# Substitutions in a nanobody against an Exiguobacterium HTH HARE-type domain-containing protein

Target sequence: MRLDLVRKIEFAIRHHGGTATLKEIYDYVEKSFYQLGLDGYKDWKSQVRKHIHMHSSDCDIYRGERDLFYAVEGKGKGIWGLRNKG

Starting nanobody, numbered sequentially along the chain: QVQLVESGGGVVQTGDSLMLSCTVSGHIPNIFKMGWFRQTPRKQREFVAAIFASDGEAIYGNSVKGRFTVSRDNAKNMVYLRMNSLKPEDTAVYFCAVGSDPDDPDDYDDIWSYWGQGTQVTVSS

Predicted complex (target, then binder):
Amino acid sequence: MRLDLVRKIEFAIRHHGGTATLKEIYDYVEKSFYQLGLDGYKDWKSQVRKHIHMHSSDCDIYRGERDLFYAVEGKGKGIWGLRNKG
Amino acid sequence: QVQLVESGGGVVQTGDSLMLSCTVSGHIPNIFKMGWFRQTPRKQREFVAAIFASDGEAIYGNSVKGRFTVSRDNAKNMVYLRMNSLKPEDTAVYFCAVGSDPDDPDDYDDIWSYWGQGTQVTVSS
Repeated sequence: MRLDLVRKIEFAIRHHGGTATLKEIYDYVEKSFYQLGLDGYKDWKSQVRKHIHMHSSDCDIYRGERDLFYAVEGKGKGIWGLRNKG
Repeated sequence: QVQLVESGGGVVQTGDSLMLSCTVSGHIPNIFKMGWFRQTPRKQREFVAAIFASDGEAIYGNSVKGRFTVSRDNAKNMVYLRMNSLKPEDTAVYFCAVGSDPDDPDDYDDIWSYWGQGTQVTVSS
């Protein structure tokens, strides 16, 4: 079964109580490295950041996909939260 | 010392095509994305297009999607903007920008670290 990187990022942030640093997200995602197909990228961490930005209306590159993530205390801090914390 | 220099701007007619180029002089380590913004005197700077360094995926602003194409020459550290079916509302100063964090690339977030000085595009009716 193929894993979805965006969904894994959501799980990473939820695992950390609703907000997480990029390092915490990377460490969580790396546990499923091969299942996510990350070995096919020279810079898999940039793929994680790309998908966070594409799913956050805080970001310039956001184009109306699901708005899943927000920049905790603003962009440039490397801390991301879930918009739907439950 | 890093400089981004845009070229290819000018005066064209509605319906024309135009290609902008952005030349990066100097070294930018850990490039995440390269792209284009545009500005008119009375509006906030508008995102136009970007291309991701790692996989070459392109993202477009809604007002230019389907008409503009961003591309990159990896060997020359250049980024291009092909603008087709130009309209008077595309008139603006177009800026090249690069997102990078040379000190700690793993902490980079969605920011644009380097900017060009801009090139004017004017589309006449």

Nothing here was measured: every structure and every effect on binding is a prediction.

## Asp55Tyr and Asp109Ala

Checked in silico, Asp55Tyr with Asp109Ala looked like a large downgrade from the template (the best design so far, here the starting nanobody).

In CDR2, Asp55 had hydrogen-bonded to the target's Gln47 and formed a salt bridge with its Lys50. In CDR3, Asp109 had hydrogen-bonded to target Trp80 and the backbone of the Gly76–Gly78 loop. The variant could not be placed reliably, plausibly because it gave up both anchoring carboxylates. The template stayed unchanged.

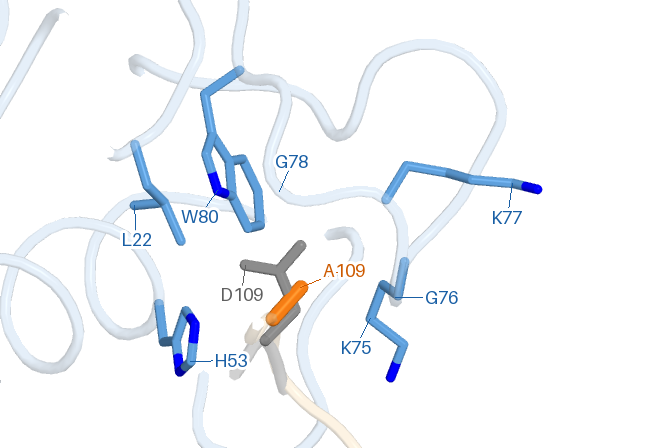
Asp109Ala, with the old side chain in gray, the new one in orange and target residues, including Gly76 and Trp80, in blue. Throughout, dashed lines are the polar contacts of just the one model drawn; the text follows the consensus of the predictions, so the two can differ.

## Phe32Tyr, Phe52Leu, Tyr108Lys and Ile111Leu

Relative to the template, these substitutions weakened the predicted association and were dropped.

In CDR1, Tyr32 added hydrogen bonds to target His53 and the Lys50 backbone, while Leu111 settled against target Lys75 and Gly76. Position 108 stayed peripheral. However, Leu52 lost phenylalanine's contact with target Ile61, and binder Asp110 lost its backbone hydrogen bond to His53. Those losses may have outweighed the gains.

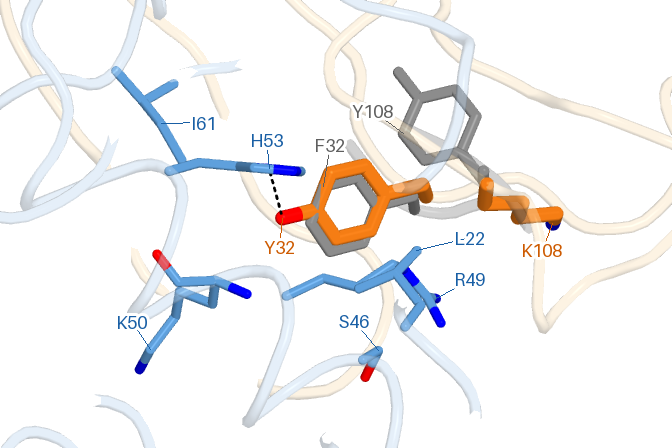
Phe32Tyr and Tyr108Lys with target Leu22, Arg49, Lys50 and His53.

## Phe32Asp, Ser54Glu, Asp107Tyr and Asp110Val

Here is what this set did: it raised predicted affinity by a large margin, and the variant became the template.

Asp32 traded broad aromatic packing for a salt bridge with target Arg49. Ser54 had hydrogen-bonded to target Ser46 and Gln47, whereas the longer Glu54 reached the Tyr41–Asp43 loop and bonded to the backbone of Lys42 and Asp43. Backbone amides are natural partners for a carboxylate.

In CDR3, Tyr107 gained contact with target Lys23. Val110 rested against Arg49, giving up aspartate's hydrogen bonds and its salt bridge with target Lys75, but also removing a negative charge from beside target Asp60. Nearby, binder Asp106 gained a backbone hydrogen bond with Lys23, and binder Asp109 bonded to target His53. Any of these changes could have contributed.

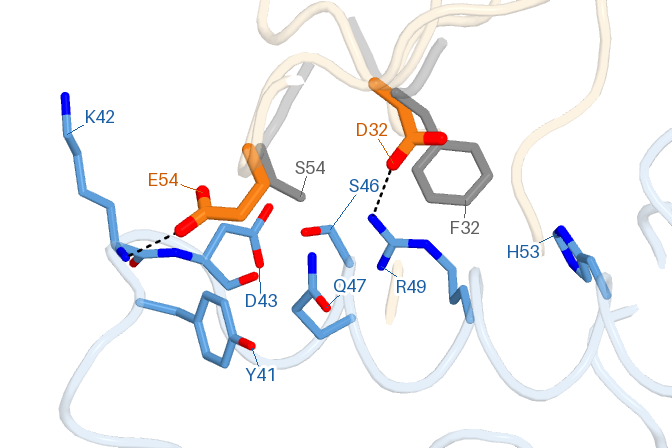
Ser54Glu and Phe32Asp with target Tyr41, Lys42, Asp43 and Arg49.

## Asp101Arg and Tyr107His

The computed binding call for Asp101Arg with Tyr107His was a gain, and both joined the template.

Binder Asp101 had formed a salt bridge with target Arg49 but also sat near target Asp43. Arg101 lay against Arg49 instead, while His107 only grazed the target. Relief of repulsion from Asp43 may have helped, although the contacts do not clearly explain the gain.

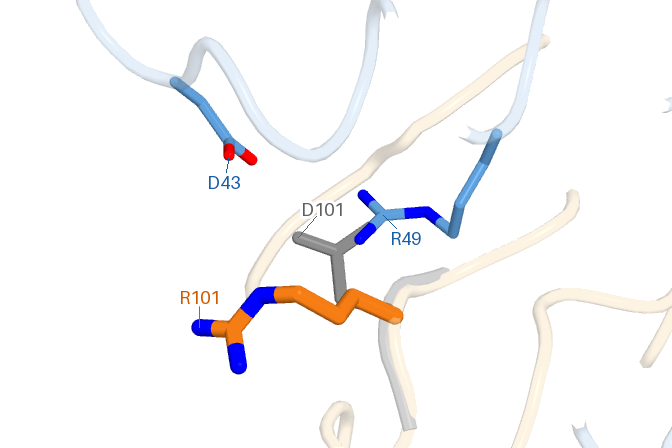
Asp101Arg with target Asp43 and Arg49.

## Phe52Tyr, Arg101Ala, Tyr108Asp and Asp109Gly

This variant was predicted to bind far less tightly than the updated template and was set aside.

Gly109 lost aspartate's hydrogen bonds to target His53 and Trp80. Asp108 took up contacts with the target's Gly76 loop, apparently without making up for the losses. Tyr52 also lost target Ile61, Ala101 had no lasting contact, and binder Asp106 lost its bonds to target Lys23 and Lys45.

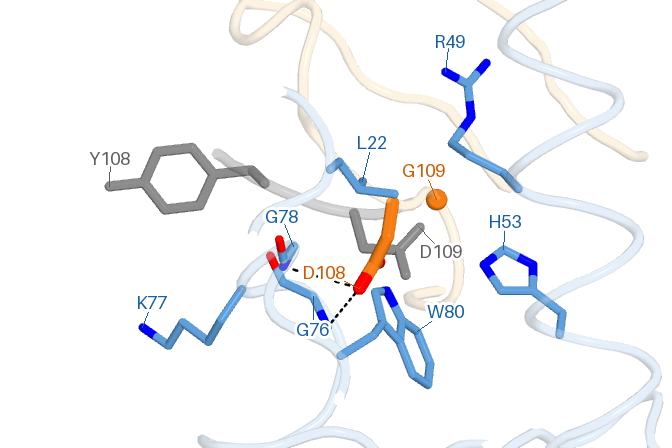
Tyr108Asp and Asp109Gly near target His53, Gly76 and Trp80, with the old binder overlaid on the new pose.

## Phe52Tyr and Asp109Arg

In silico, this pair looked like a major downgrade, with no dependable binding pose.

Phe52 had lain against target Lys50 and Ile61, and Asp109 had fitted among target Leu22, His53, Gly76 and Trp80. Arginine is longer and donates hydrogen bonds where aspartate accepts them, so it probably suited that site poorly.

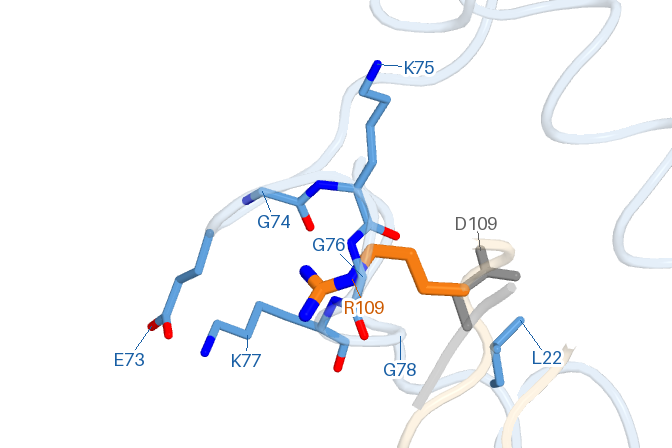
Asp109Arg overlaid on the template's pose, near target Leu22, Lys75 and Gly76.

## Asp32Tyr, Glu54Thr, Ile59Met and Asp106Thr

Compared with the template, these substitutions greatly weakened the modelled association.

They removed the acids that had engaged the target's Arg49, Lys42–Asp43 backbone and Lys45, and replaced an isoleucine that had rested on its Ile61 and Arg63. No trustworthy pose emerged, but lost charge complementarity is a reasonable guess at the cause.

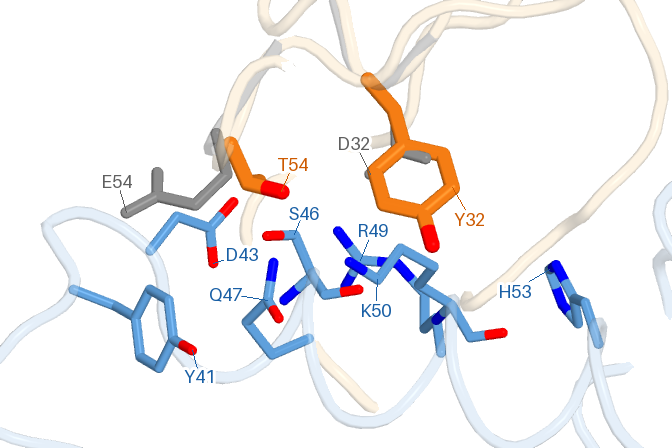
Glu54Thr and Asp32Tyr overlaid on the template's pose, near target Asp43, Gln47 and Arg49.

## Phe52Arg, Arg101Glu, Pro105Val and Ile111Ser

The effect of this set was to lower predicted affinity sharply.

Arg52 brought positive charge to a position that had touched target Lys50 and Ile61, a likely mismatch. Arg101 had leaned on target Arg49, while Pro105 and Ile111 had been marginal. With the variant's placement uncertain, their separate roles stayed unclear.

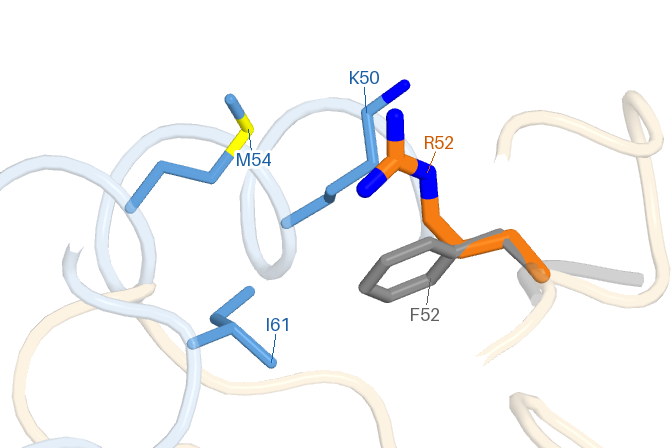
Phe52Arg overlaid on the template's pose, near target Lys50, Met54 and Ile61.

## Glu57Lys and Asp109Arg

The predicted verdict on Glu57Lys with Asp109Arg was a large loss.

Both reversed a charge. Glu57 had paired with target Lys50, which a lysine would be expected to repel, and Asp109 had tied CDR3 to target His53, Gly76 and Trp80. The variant found no convincing pose.

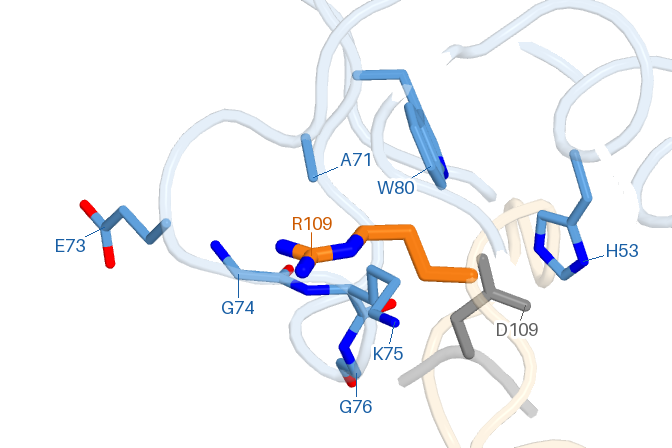
Asp109Arg overlaid on the template's pose, near target His53, Gly76 and Trp80.

## His107Asp and Val110Asp

This variant, which restored two starting residues, was computed to bind far less tightly than the template.

Asp110 recovered its salt bridge with target Lys75 but again sat beside target Asp60. Asp107 made little contact, and binder Asp106 and Asp109 lost their backbone hydrogen bonds with target Lys23 and Gly76. Valine had made only light contact in the template, which suggests that a residue with more contacts can still cost its neighbors their fit.

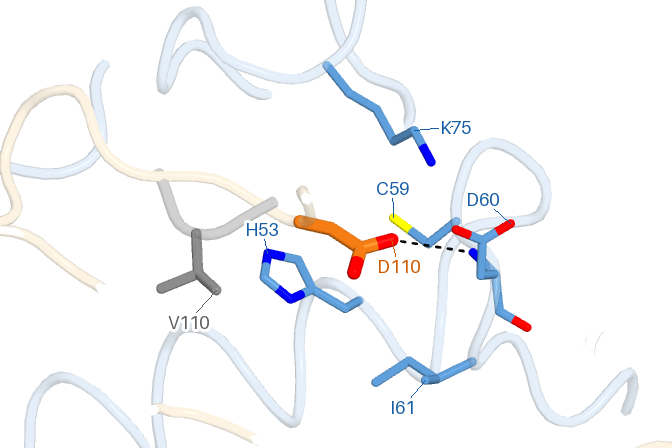
Val110Asp near target His53, Asp60 and Lys75, with the old binder overlaid on the new pose.

## Glu57Gln and His107Asp

Checked computationally, this pair looked like a steep downgrade.

Gln57 reduced the salt bridge with target Lys50 to a hydrogen bond, and Asp107 lost even histidine's light touch on the target. The charge at 57 may matter, but Asp107 also appeared in the previous variant and could share the blame.

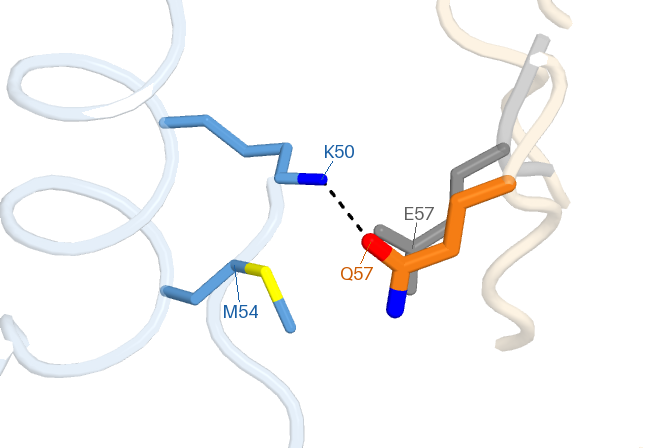
Glu57Gln with target Lys50 and Met54.

## Phe52Asp, Tyr108Gly, Asp109Leu and Ile111Val

Against the template, this set severely weakened the predicted association and left the pose unresolved.

Asp52 put a charge where a ring had met target Ile61, and the Leu109 side chain could not hydrogen-bond to target His53 or Trp80. These seem likelier causes than the peripheral changes at 108 and 111, although glycine may also have loosened CDR3.

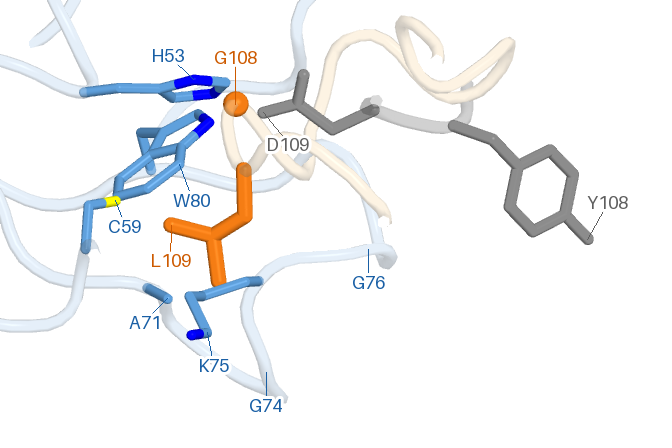
Asp109Leu and Tyr108Gly overlaid on the template's pose, near target His53, Gly76 and Trp80.

## Asp32Asn, Phe52Ile, Pro105Ile and Tyr108Trp

Together, these substitutions cut the modelled affinity drastically, and no reliable complex emerged.

Asn32 lacked the charge for a salt bridge with target Arg49, and Ile52 removed the ring beside target Lys50 and Ile61. Pro105 and Tyr108 had only skimmed the target, but replacing them could have reshaped CDR3.

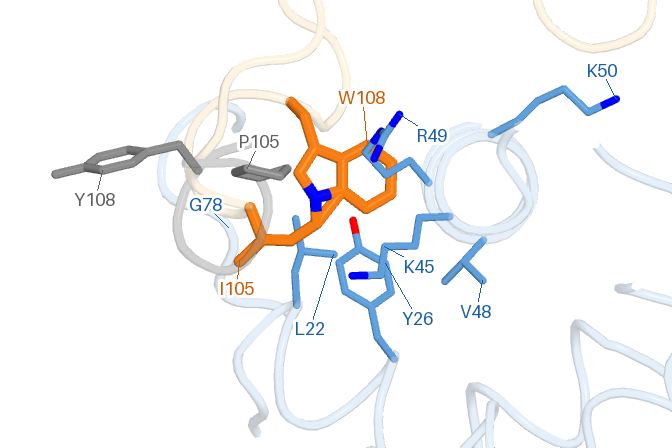
Tyr108Trp and Pro105Ile overlaid on the template's pose, near target Leu22, Tyr26 and Arg49.

## Asp32Gly, Lys33Gln, Glu57Asp and Arg101His

The computed call for this combination was a large loss of binding.

Asp57 kept the salt bridge with target Lys50, His101 touched target Ser46 and hydrogen-bonded to Arg49, and position 33 stayed marginal. The clearest casualty was the salt bridge from binder position 32 to Arg49, making Gly32 a plausible but unproven cause.

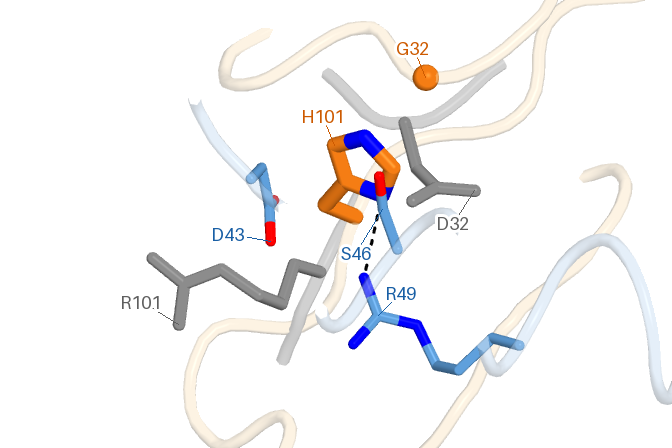
Arg101His and Asp32Gly with target Asp43, Ser46 and Arg49.

## Glu54Asp and Glu57Gly

With Glu54Asp and Glu57Gly, the nanobody was predicted to bind much less tightly than the template.

Gly57 had no side chain to pair with target Lys50. Asp54 kept its charge but, one carbon shorter, may have fallen short of the target's Lys42–Asp43 backbone. The pose was too uncertain to confirm this.

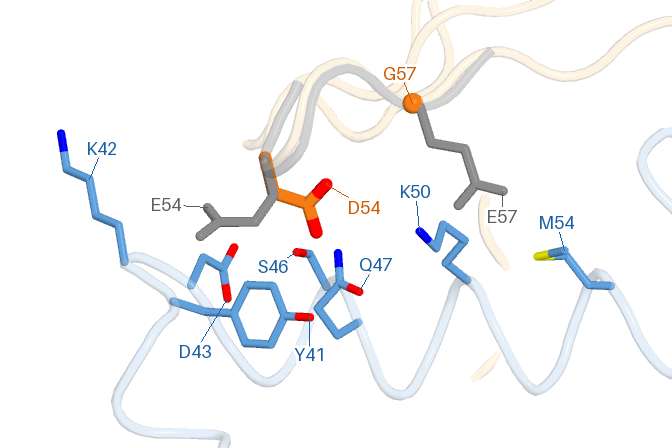
Glu54Asp and Glu57Gly overlaid on the template's pose, near target Lys42, Asp43 and Lys50.

## Asp55Glu and His107Phe

In the model, Asp55Glu with His107Phe looked like a large downgrade.

Glu55 preserved both the hydrogen bond to target Gln47 and the salt bridge with Lys50, and Phe107 made firmer contact with target Lys23 than histidine had. The contacts do not account for this result.

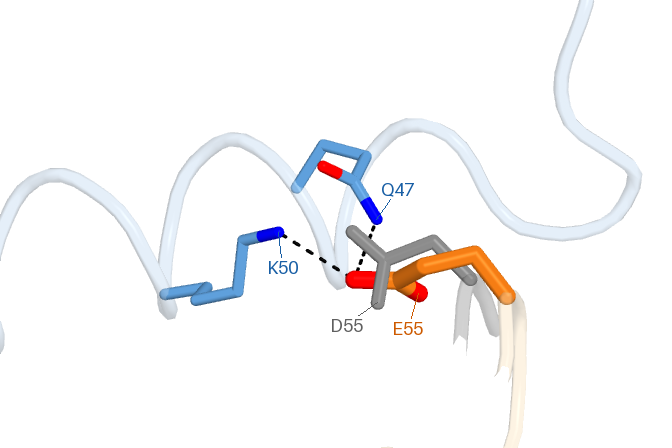
Asp55Glu with target Gln47 and Lys50.

## Asp55Pro and Tyr108Met

Relative to the template, this pair greatly weakened the computed association.

Pro55 lost the bonds to target Gln47 and Lys50, while Met108 remained peripheral. Contacts shifted elsewhere too: binder Glu54 no longer rested on target Asp43, and binder Trp112 lost its hydrogen bond to target Asp60. Proline may have disturbed CDR2 as well as removing a charge.

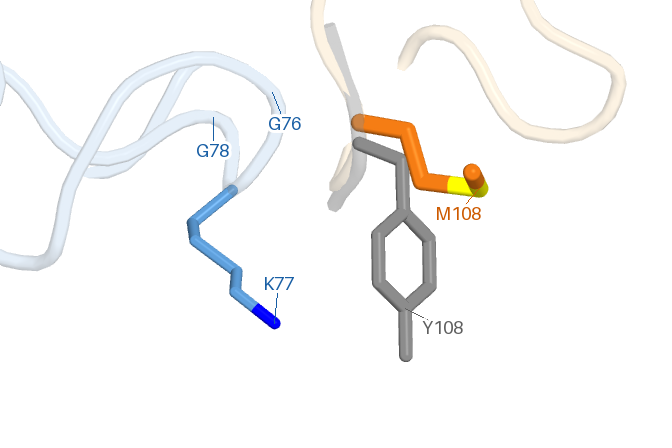
Tyr108Met with target Gly76, Lys77 and Gly78.

## Phe52Met, Tyr108Leu, Asp109Ser and Ile111Thr

These substitutions lowered the expected affinity steeply and gave no credible pose.

Flexible Met52 may have been a poor stand-in for the ring against target Lys50 and Ile61. Ser109, short and neutral, probably could not bridge target His53 and Trp80 as aspartate had. Positions 108 and 111 had contributed little direct contact.

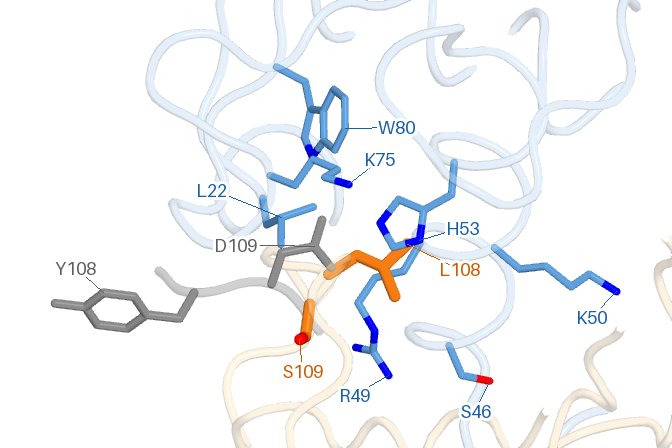
Asp109Ser and Tyr108Leu overlaid on the template's pose, near target Leu22, His53 and Trp80.

## Glu54Ser, Arg101Asp, Asp103Ala and Val110Asp

This variant was predicted to bind far less tightly than the template and was not kept.

Ser54 bonded to target Ser46 but let go of the Tyr41–Asp43 loop. Asp101 made no stable contact, nor did position 103 before or after. Asp110 returned to the side of target Asp60, and binder Asp106 again lost its backbone bond with target Lys23, consistent with an acid at 110 unsettling CDR3.

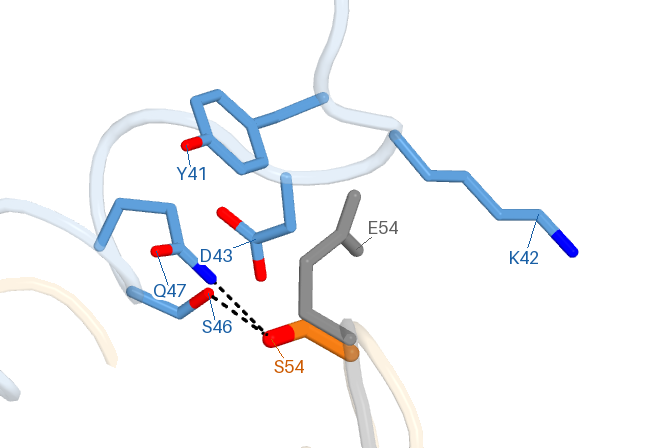
Glu54Ser with target Tyr41, Lys42, Asp43, Ser46 and Gln47.

## The final design

The best design was the template that emerged from Asp101Arg and Tyr107His. Relative to the start, it carried Phe32Asp, Ser54Glu, Asp101Arg, Asp107His and Asp110Val. Its predicted binding was far stronger, and its interface was modelled with confidence.

Final sequence: QVQLVESGGGVVQTGDSLMLSCTVSGHIPNIDKMGWFRQTPRKQREFVAAIFAEDGEAIYGNSVKGRFTVSRDNAKNMVYLRMNSLKPEDTAVYFCAVGSRPDDPDHYDVIWSYWGQGTQVTVSS

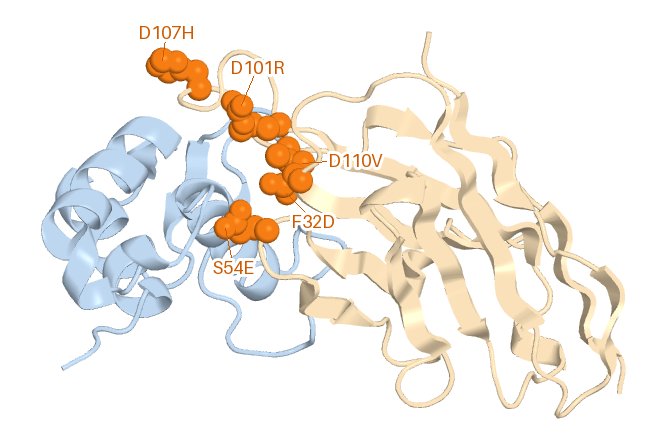
The final complex, with the target in pale blue, the binder in pale orange and side chains that differ from the start as orange spheres.

## What this target wants from a binder

The predictions favor well-placed acids on the binder: Asp32 facing target Arg49, Asp55 and Glu57 around target Lys50, and Asp106 at target Lys45. They also favor a glutamate at 54, long enough to reach the target's Lys42–Asp43 backbone, and an aspartate at 109 among its His53, Gly76 and Trp80. Substitutions always came in groups, so each preference is an inference.

For packing, the predictions favor phenylalanine at 52, against target Lys50 and Ile61. Binder Phe37, Phe47, Ile59, Tyr60 and Trp112 covered the target's Asp60–Arg63 loop, although of these only Ile59 was varied.

More negative charge was not always better. The favored design had arginine at 101, histidine at 107 and valine at 110, all in place of aspartates, and those at 101 and 110 had sat near the target's own Asp43 and Asp60. The predictions argue against restoring those acids, replacing Phe52 or Asp109, or removing the charges that meet target Arg49 and Lys50.